Researcher: The target is arginyl-tRNA synthetase from Flavobacterium, possibly just one domain of it. The site is a helical face and a neighbouring strand, and the binder is a nanobody, numbered sequentially along its chain.

Target: MLFNTTYVDNAITREINTLLGKPYSFLKAIQLKGTGSHRMMIEEVSPHFRNVLNTNSDINYANIELRPKGIILHINKGLQNYSWIIPYFKLALFQSETLSIHADGMFIKFRNNQYVRKNYSFLAKILRLKEQFIQSDYVNISNT

Starting nanobody: EVQLVESGGGLVQAGGSLRLSCVASGITLSGKWLAWYRQPPGNERDWVATILDDYTEYADSVKGRFTVSRDNAKNTLYLQMNSLEPEDTATYYCWDYNNKIWGQGTLVTVSS

Computed backbone of the complex, before any changes:
Amino acid sequence: MLFNTTYVDNAITREINTLLGKPYSFLKAIQLKGTGSHRMMIEEVSPHFRNVLNTNSDINYANIELRPKGIILHINKGLQNYSWIIPYFKLALFQSETLSIHADGMFIKFRNNQYVRKNYSFLAKILRLKEQFIQSDYVNISNT
Amino acid sequence: EVQLVESGGGLVQAGGSLRLSCVASGITLSGKWLAWYRQPPGNERDWVATILDDYTEYADSVKGRFTVSRDNAKNTLYLQMNSLEPEDTATYYCWDYNNKIWGQGTLVTVSS
């Protein structure tokens, strides 16, 4: 689910919090050694994003925010911000020639450079948190 | 078909060493996010180590004692375990985050 988050909108904020949980507390963010990634350069996006991003010329950037139930991919395009909301059960993270993030048949591929490498610890953290969440969520479903 | 097969587990005395192997078939391990996990008897799986290319990361409980590595020519992931303690007793699994595949596991028992 993709939102225009250029301006604060309480209804959008509530919906994001419902889907992914509230932002981590200050203490939890310290325990996680940060909840925001360094920005990365977008190299390619699936067709759905071309209409939204209007891909005419400038390098677009994105960074990742951790939430209790998934991630937010924050995308900066000129004066606009978009937030791609990805619950852990929809998240696929691939690293072949490039880093790519996939959900709901959509994807964003990042330029394979130092910005991706600087995020390796953060990406590893996402993968561990996803595995932990899926295992925990599986138990909760069984109990209901 | 993609498979991961762990081997090299066994019984070892405390202070000893073991080297675990995880051989992949149907995929190449190069450029993949790979991990070792372990499941102590009666407990959940715990993360042990992660590797991508030259990047490695370890759980605090094994840092300095365990080393993850890979051999792309043999399509094999390794876990070198030194200074083993009884608390390291577990079934060890390799995990491929990209293909979401677990191996079948190899048992390590550390006697006191």

Modeller: Every structure and outcome here comes from prediction, and none from measurement. The target's helical face runs from Tyr120 to Gln135, and the strand from Leu93 to Gln95, followed by Ser96 in a loop. Each design is compared with the reference, the best so far, which is initially the starting nanobody.

Researcher: Does Y97M, in CDR3, enhance binding?

Modeller: No, it is predicted to reduce binding. The binder's Tyr97 rests against the target's Leu127. Methionine keeps that contact and also reaches Arg128, but a flexible chain may cover the leucine less well than a flat ring.

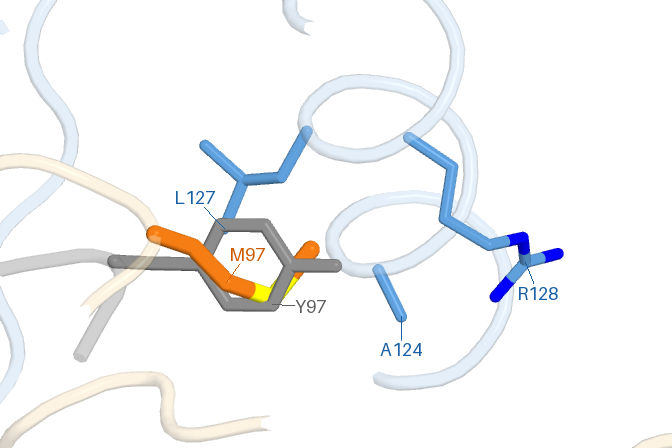
Y97M near Leu127 and Arg128, with the old side chain gray, the new one orange and target residues blue. These views use one predicted model apiece and draw its polar contacts as dashes; the description keeps to bonds found in a majority of the models.

Researcher: How would you rate W33Y, in CDR1?

Modeller: Very harmful, most likely. The binder's Trp33 spans the target's Tyr120, Leu123, Ala124 and Leu127. Tyrosine stays against only Leu127 and hydrogen-bonds to the Ala124 backbone. The binder's Asp53 gains a hydrogen bond to Tyr120, while its Glu57 loses one to Ser121. The new polar contacts apparently cannot replace broad hydrophobic cover.

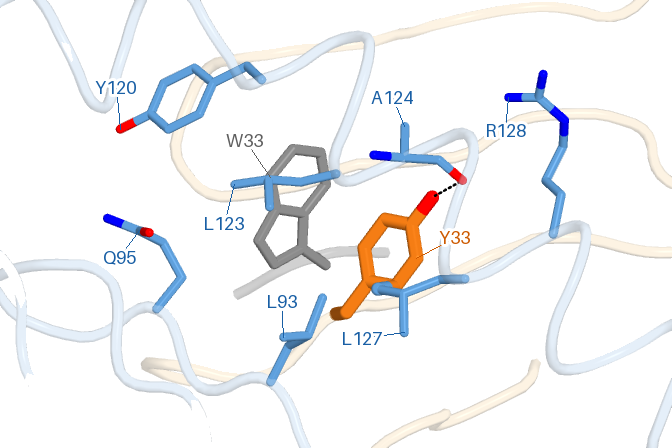
W33Y among the target's Tyr120, Leu123, Ala124 and Leu127.

Researcher: What does W33Y+Y55M do to binding?

Modeller: Decline, predicted to be steep. In the reference, Tyr55 of CDR2 lies against the target's Tyr120 and Ser121. This design cannot be placed reliably on the target, so there are no new contacts to interpret.

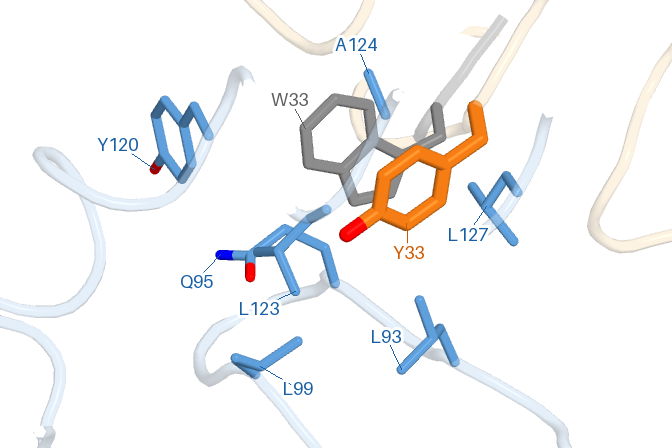
The W33Y mutation of this pair, with the target's Tyr120, Leu123 and Leu127.

Researcher: Does Y55M alone strengthen the hold?

Modeller: No, predicted binding gets much weaker. Methionine still meets the target's Tyr120 but leaves Ser121. The binder's Leu52 also loses Gln95, and its Glu57 loses a salt bridge with Arg128. The ring may help seat the whole of CDR2.

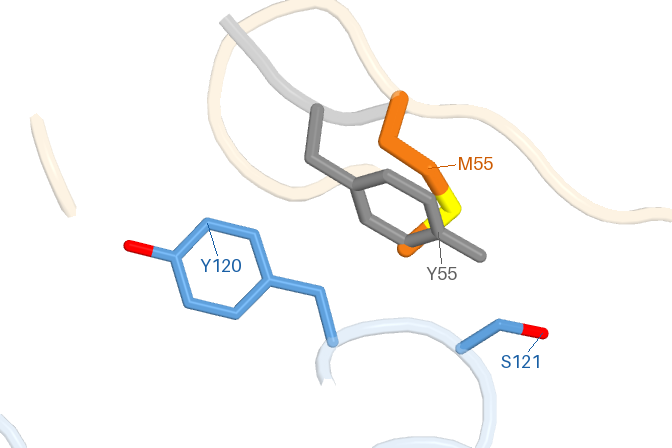
Y55M beside the target's Tyr120 and Ser121.

Researcher: Does L52A+N98V sacrifice binding strength?

Modeller: Yes, a great deal in the prediction. In CDR2, Leu52 contacts the target's Gln95 and Tyr120, whereas alanine only grazes Tyr120. In CDR3, Asn98 merely skims the strand, and valine settles against Phe94. The binder's Glu57 also loses its hydrogen bond to Ser121. Lost leucine bulk is a plausible cause, but neither mutation is tested alone.

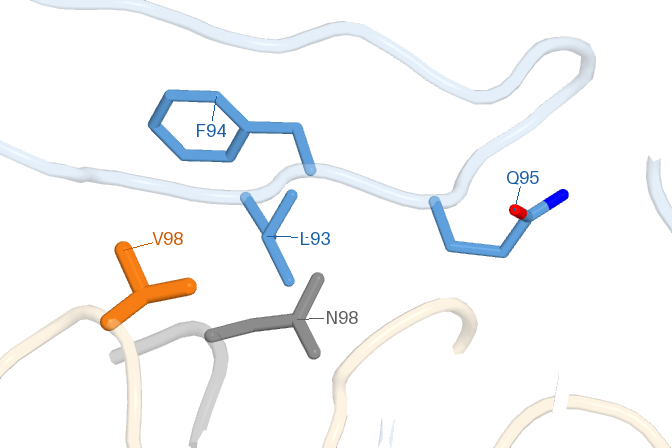
The N98V mutation of this pair, along the target's Leu93, Phe94 and Gln95.

Researcher: Does W33Y+Y55F enhance binding?

Modeller: No, it sharply reduces predicted binding. The binder's Phe55 keeps the contacts with Tyr120 and Ser121. Its Tyr33, however, shifts toward the target's Leu93, Phe94 and Gln95, retaining only Leu127 on the helix. Since W33Y also fares badly alone, it is the likelier cause.

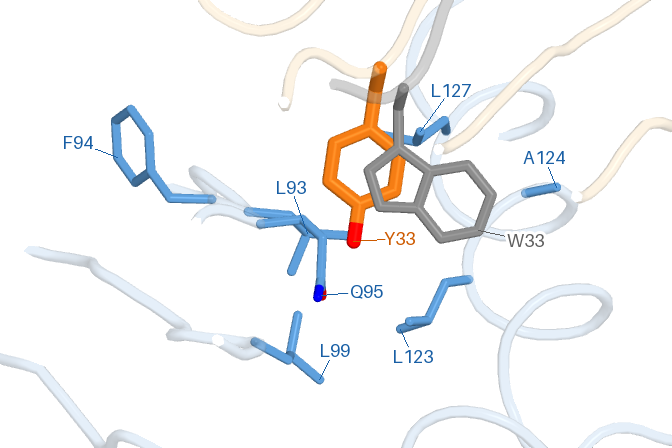
The W33Y mutation of this pair, with the target's Leu93, Phe94, Gln95 and Leu127.

Researcher: How does Y97D rate?

Modeller: Most likely very harmful. Aspartate still touches the target's Leu127 and adds a salt bridge with Lys130. That probably cannot repay the cost of losing the ring and putting a charge against a hydrophobic side chain.

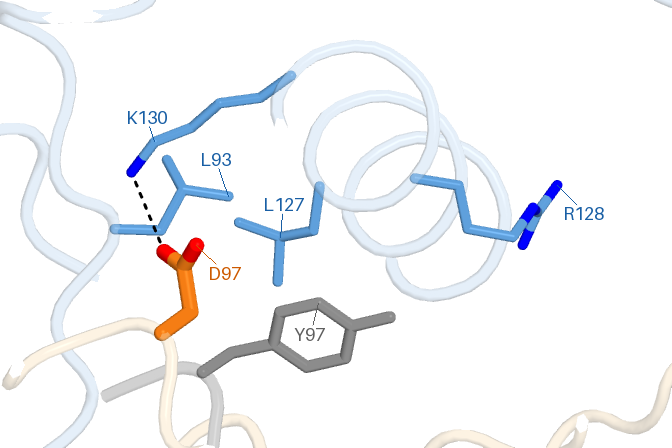
Y97D near the target's Leu127 and Lys130.

Researcher: And the consequence of Y97F?

Modeller: None, or nearly none, is expected. Phenylalanine rests on the target's Leu127 as tyrosine does, suggesting that the ring matters and the hydroxyl is dispensable. The reference keeps Tyr97.

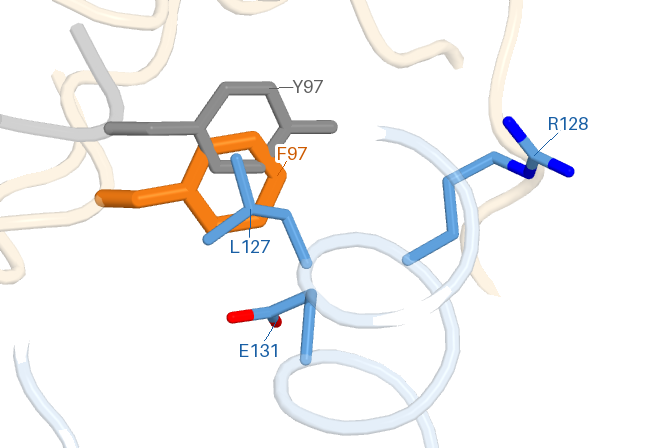
Y97F with the target's Leu127, Arg128 and Glu131.

Researcher: Does Y55K+E57I strengthen the binder's grip?

Modeller: No, modelled binding gets far weaker. The pair removes both the ring against the target's Tyr120 and the carboxylate that engages Ser121 and Arg128. No dependable binding geometry emerges, and the two effects cannot be separated.

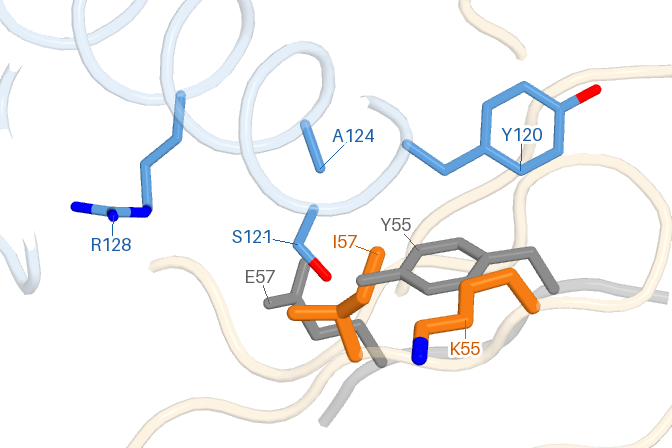
Y55K+E57I with the target's Tyr120, Ser121 and Arg128.

Researcher: Does Y55S give up strength?

Modeller: Yes, the predicted loss is large, and the binder's placement again becomes uncertain. Serine retains a hydroxyl but is presumably too small to replace a ring against the target's Tyr120 and Ser121.

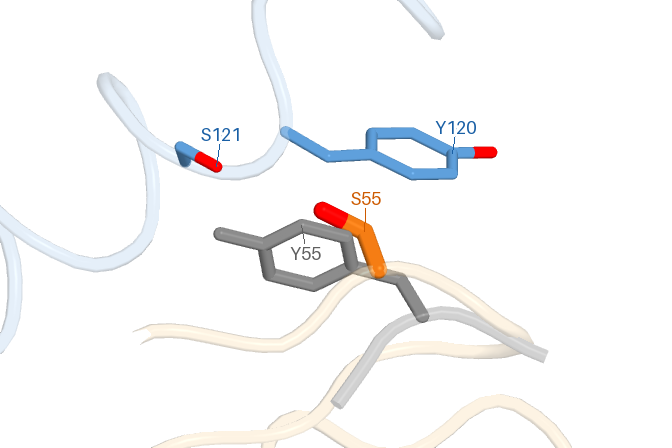
Y55S with the target's Tyr120 and Ser121.

Researcher: Does Y55H enhance binding?

Modeller: No, predicted binding falls, though less than with methionine or serine. Histidine keeps the contacts with the target's Tyr120 and Ser121, but the binder's Trp33 slips from Tyr120 and Ala124 toward Leu93, and its Leu52 trades Gln95 for Leu123 and Ala124. A smaller, more polar ring seems only a partial substitute.

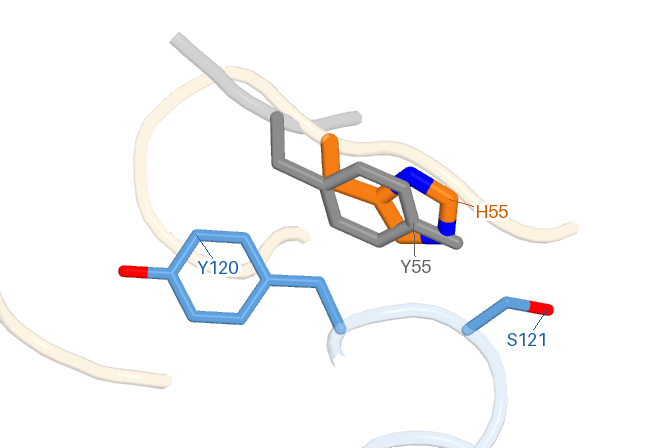
Y55H beside the target's Tyr120 and Ser121.

Researcher: What is your rating for K100R, in CDR3?

Modeller: Beneficial, most likely. The binder's Lys100 sits near the target's Lys130, a pairing of like charges. Arginine has the same neighbour but adds a salt bridge with Glu131, probably helped by its longer reach and broad guanidinium group. This design becomes the reference.

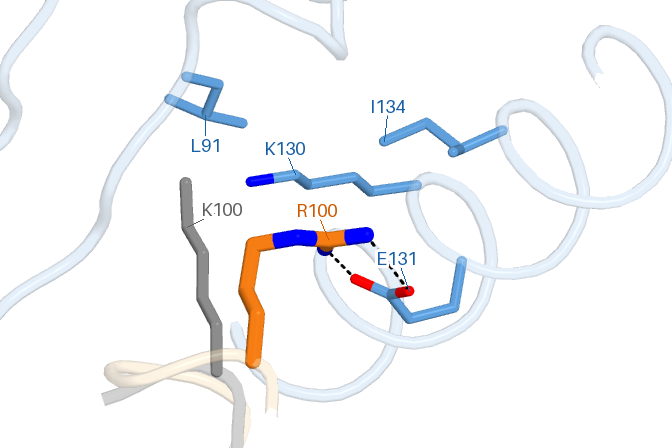
K100R near the target's Lys130 and Glu131.

Researcher: A verdict on the effect of Y97L?

Modeller: Decline, by prediction. In the new reference, Tyr97 touches the target's Leu127 and Glu131, and leucine keeps only Leu127. As with methionine, hydrophobicity without a ring appears insufficient.

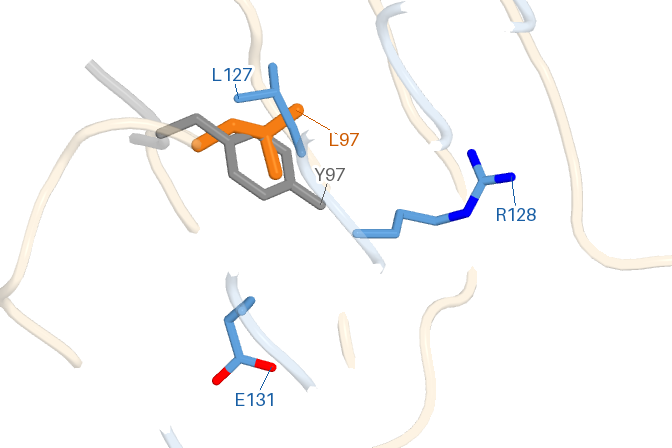
Y97L with the target's Leu127 and Glu131.

Researcher: Does E57T strengthen the hold?

Modeller: No, binding is expected to weaken. The binder's Glu57 hydrogen-bonds to the target's Ser121 and pairs with Arg128, while the short, neutral threonine just brushes Ala124. The binder's Tyr55 also loses a hydrogen bond it makes to the Ser121 backbone in this reference. Length and negative charge both seem useful here.

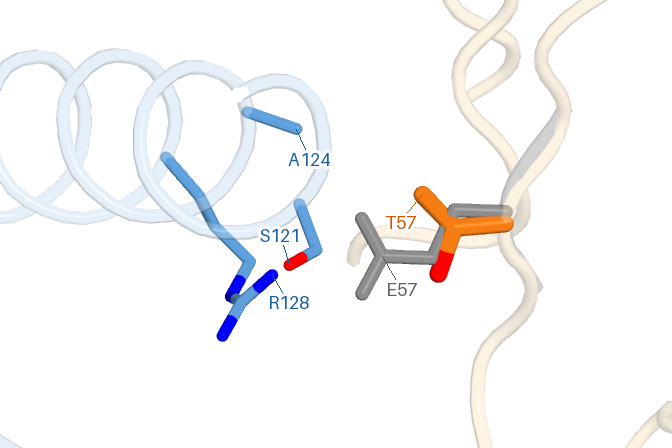
E57T with the target's Ser121, Ala124 and Arg128.

Researcher: Does W33F+Y55F sacrifice strength?

Modeller: No, predicted strength improves. The binder's Phe33 keeps tryptophan's helix contacts and adds the target's Gln95. Phe55 stays against Tyr120 and Ser121, though without the backbone hydrogen bond. The binder's Asn98 exchanges a hydrogen bond to the Leu93 backbone for contact with Phe94. Nonpolar rings seem to suit this surface, but neither mutation can be credited alone. Both join K100R in the reference.

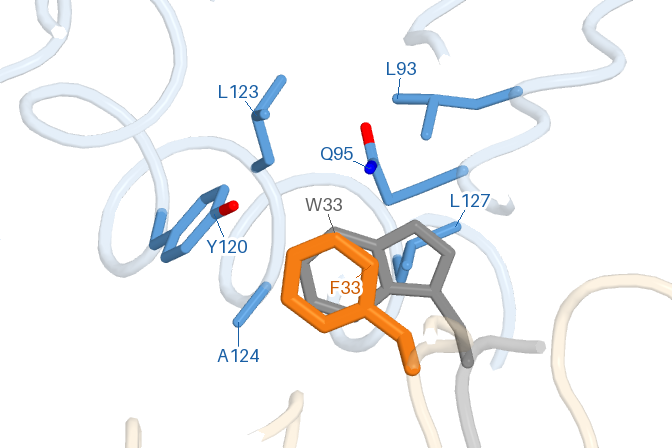
The W33F mutation of this pair, among the target's Gln95, Tyr120, Leu123, Ala124 and Leu127.

Researcher: Does K32T, in CDR1, enhance binding?

Modeller: Yes, it is predicted to. The binder's Lys32 makes only glancing contact with the target's Gln95 and Ser96, whereas threonine nestles against Ser96. A compact side chain may fit this loop better than a long, charged one. The reference takes on this mutation too.

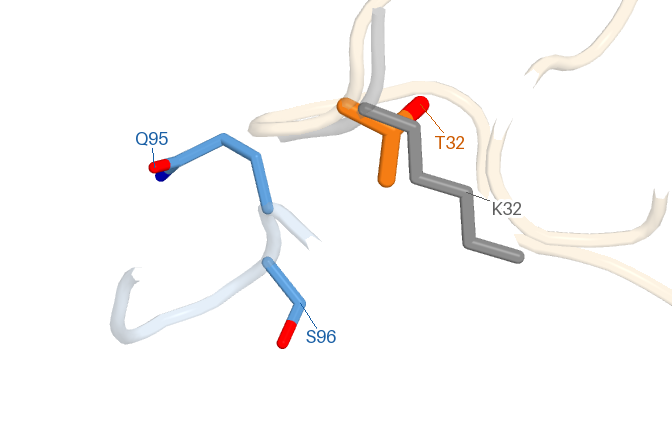
K32T beside the target's Gln95 and Ser96.

Researcher: How would you rate F33Y?

Modeller: Very harmful, most likely. With just a hydroxyl added, the ring leaves the target's Tyr120, Leu123 and Ala124, keeps Gln95 and Leu127, and picks up Leu93. The binder's Asn98 switches its hydrogen bond from the Gln95 backbone to that of Leu93. The hydrophobic patch apparently accommodates the hydroxyl poorly, consistent with the earlier Tyr33 designs.

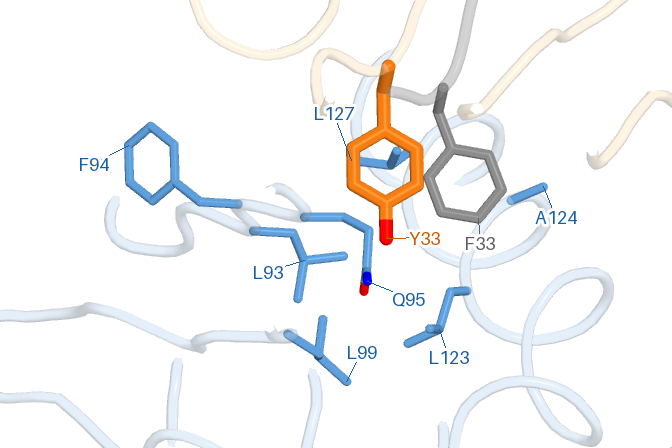
F33Y among the target's Leu93, Gln95, Leu123 and Leu127.

Researcher: Which design is best overall?

Modeller: The one carrying K32T+W33F+Y55F+K100R. It is predicted to bind far better than the start, with a confidently modelled interface.

Its sequence: EVQLVESGGGLVQAGGSLRLSCVASGITLSGTFLAWYRQPPGNERDWVATILDDFTEYADSVKGRFTVSRDNAKNTLYLQMNSLEPEDTATYYCWDYNNRIWGQGTLVTVSS

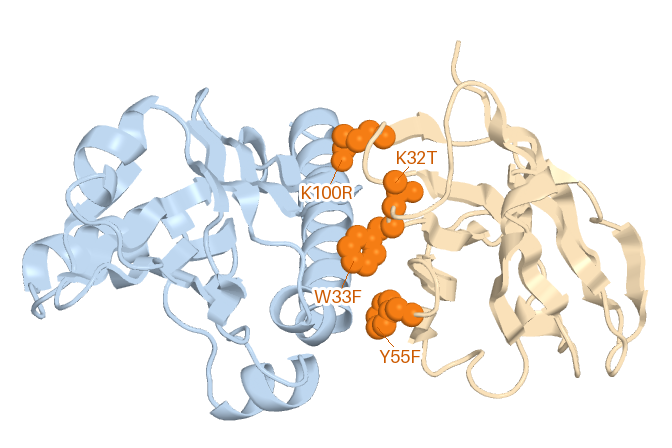
The final complex, with the target pale blue, the binder pale orange and side chains that differ from the start as orange spheres.

Researcher: So what does this target want from a binder?

Modeller: The predictions favor aromatic cover along the helix, flanked by charge pairs. Binder position 33 does best with phenylalanine, or the original tryptophan, across the target's Tyr120, Leu123, Ala124 and Leu127. Positions 55 and 97 need phenylalanine or tyrosine, against Tyr120 and Leu127 respectively. Glutamate at 57 suits Ser121 and Arg128, arginine at 100 suits Glu131, and threonine at 32 suits Ser96. Leucine at 52 is probably worth keeping, though the evidence comes from a paired mutation.

They disfavor tyrosine at 33, histidine or non-aromatic residues at 55, non-aromatic residues at 97, and a short, neutral side chain at 57. Here, a new hydrogen bond or salt bridge does not appear to repay the loss of a well-seated ring.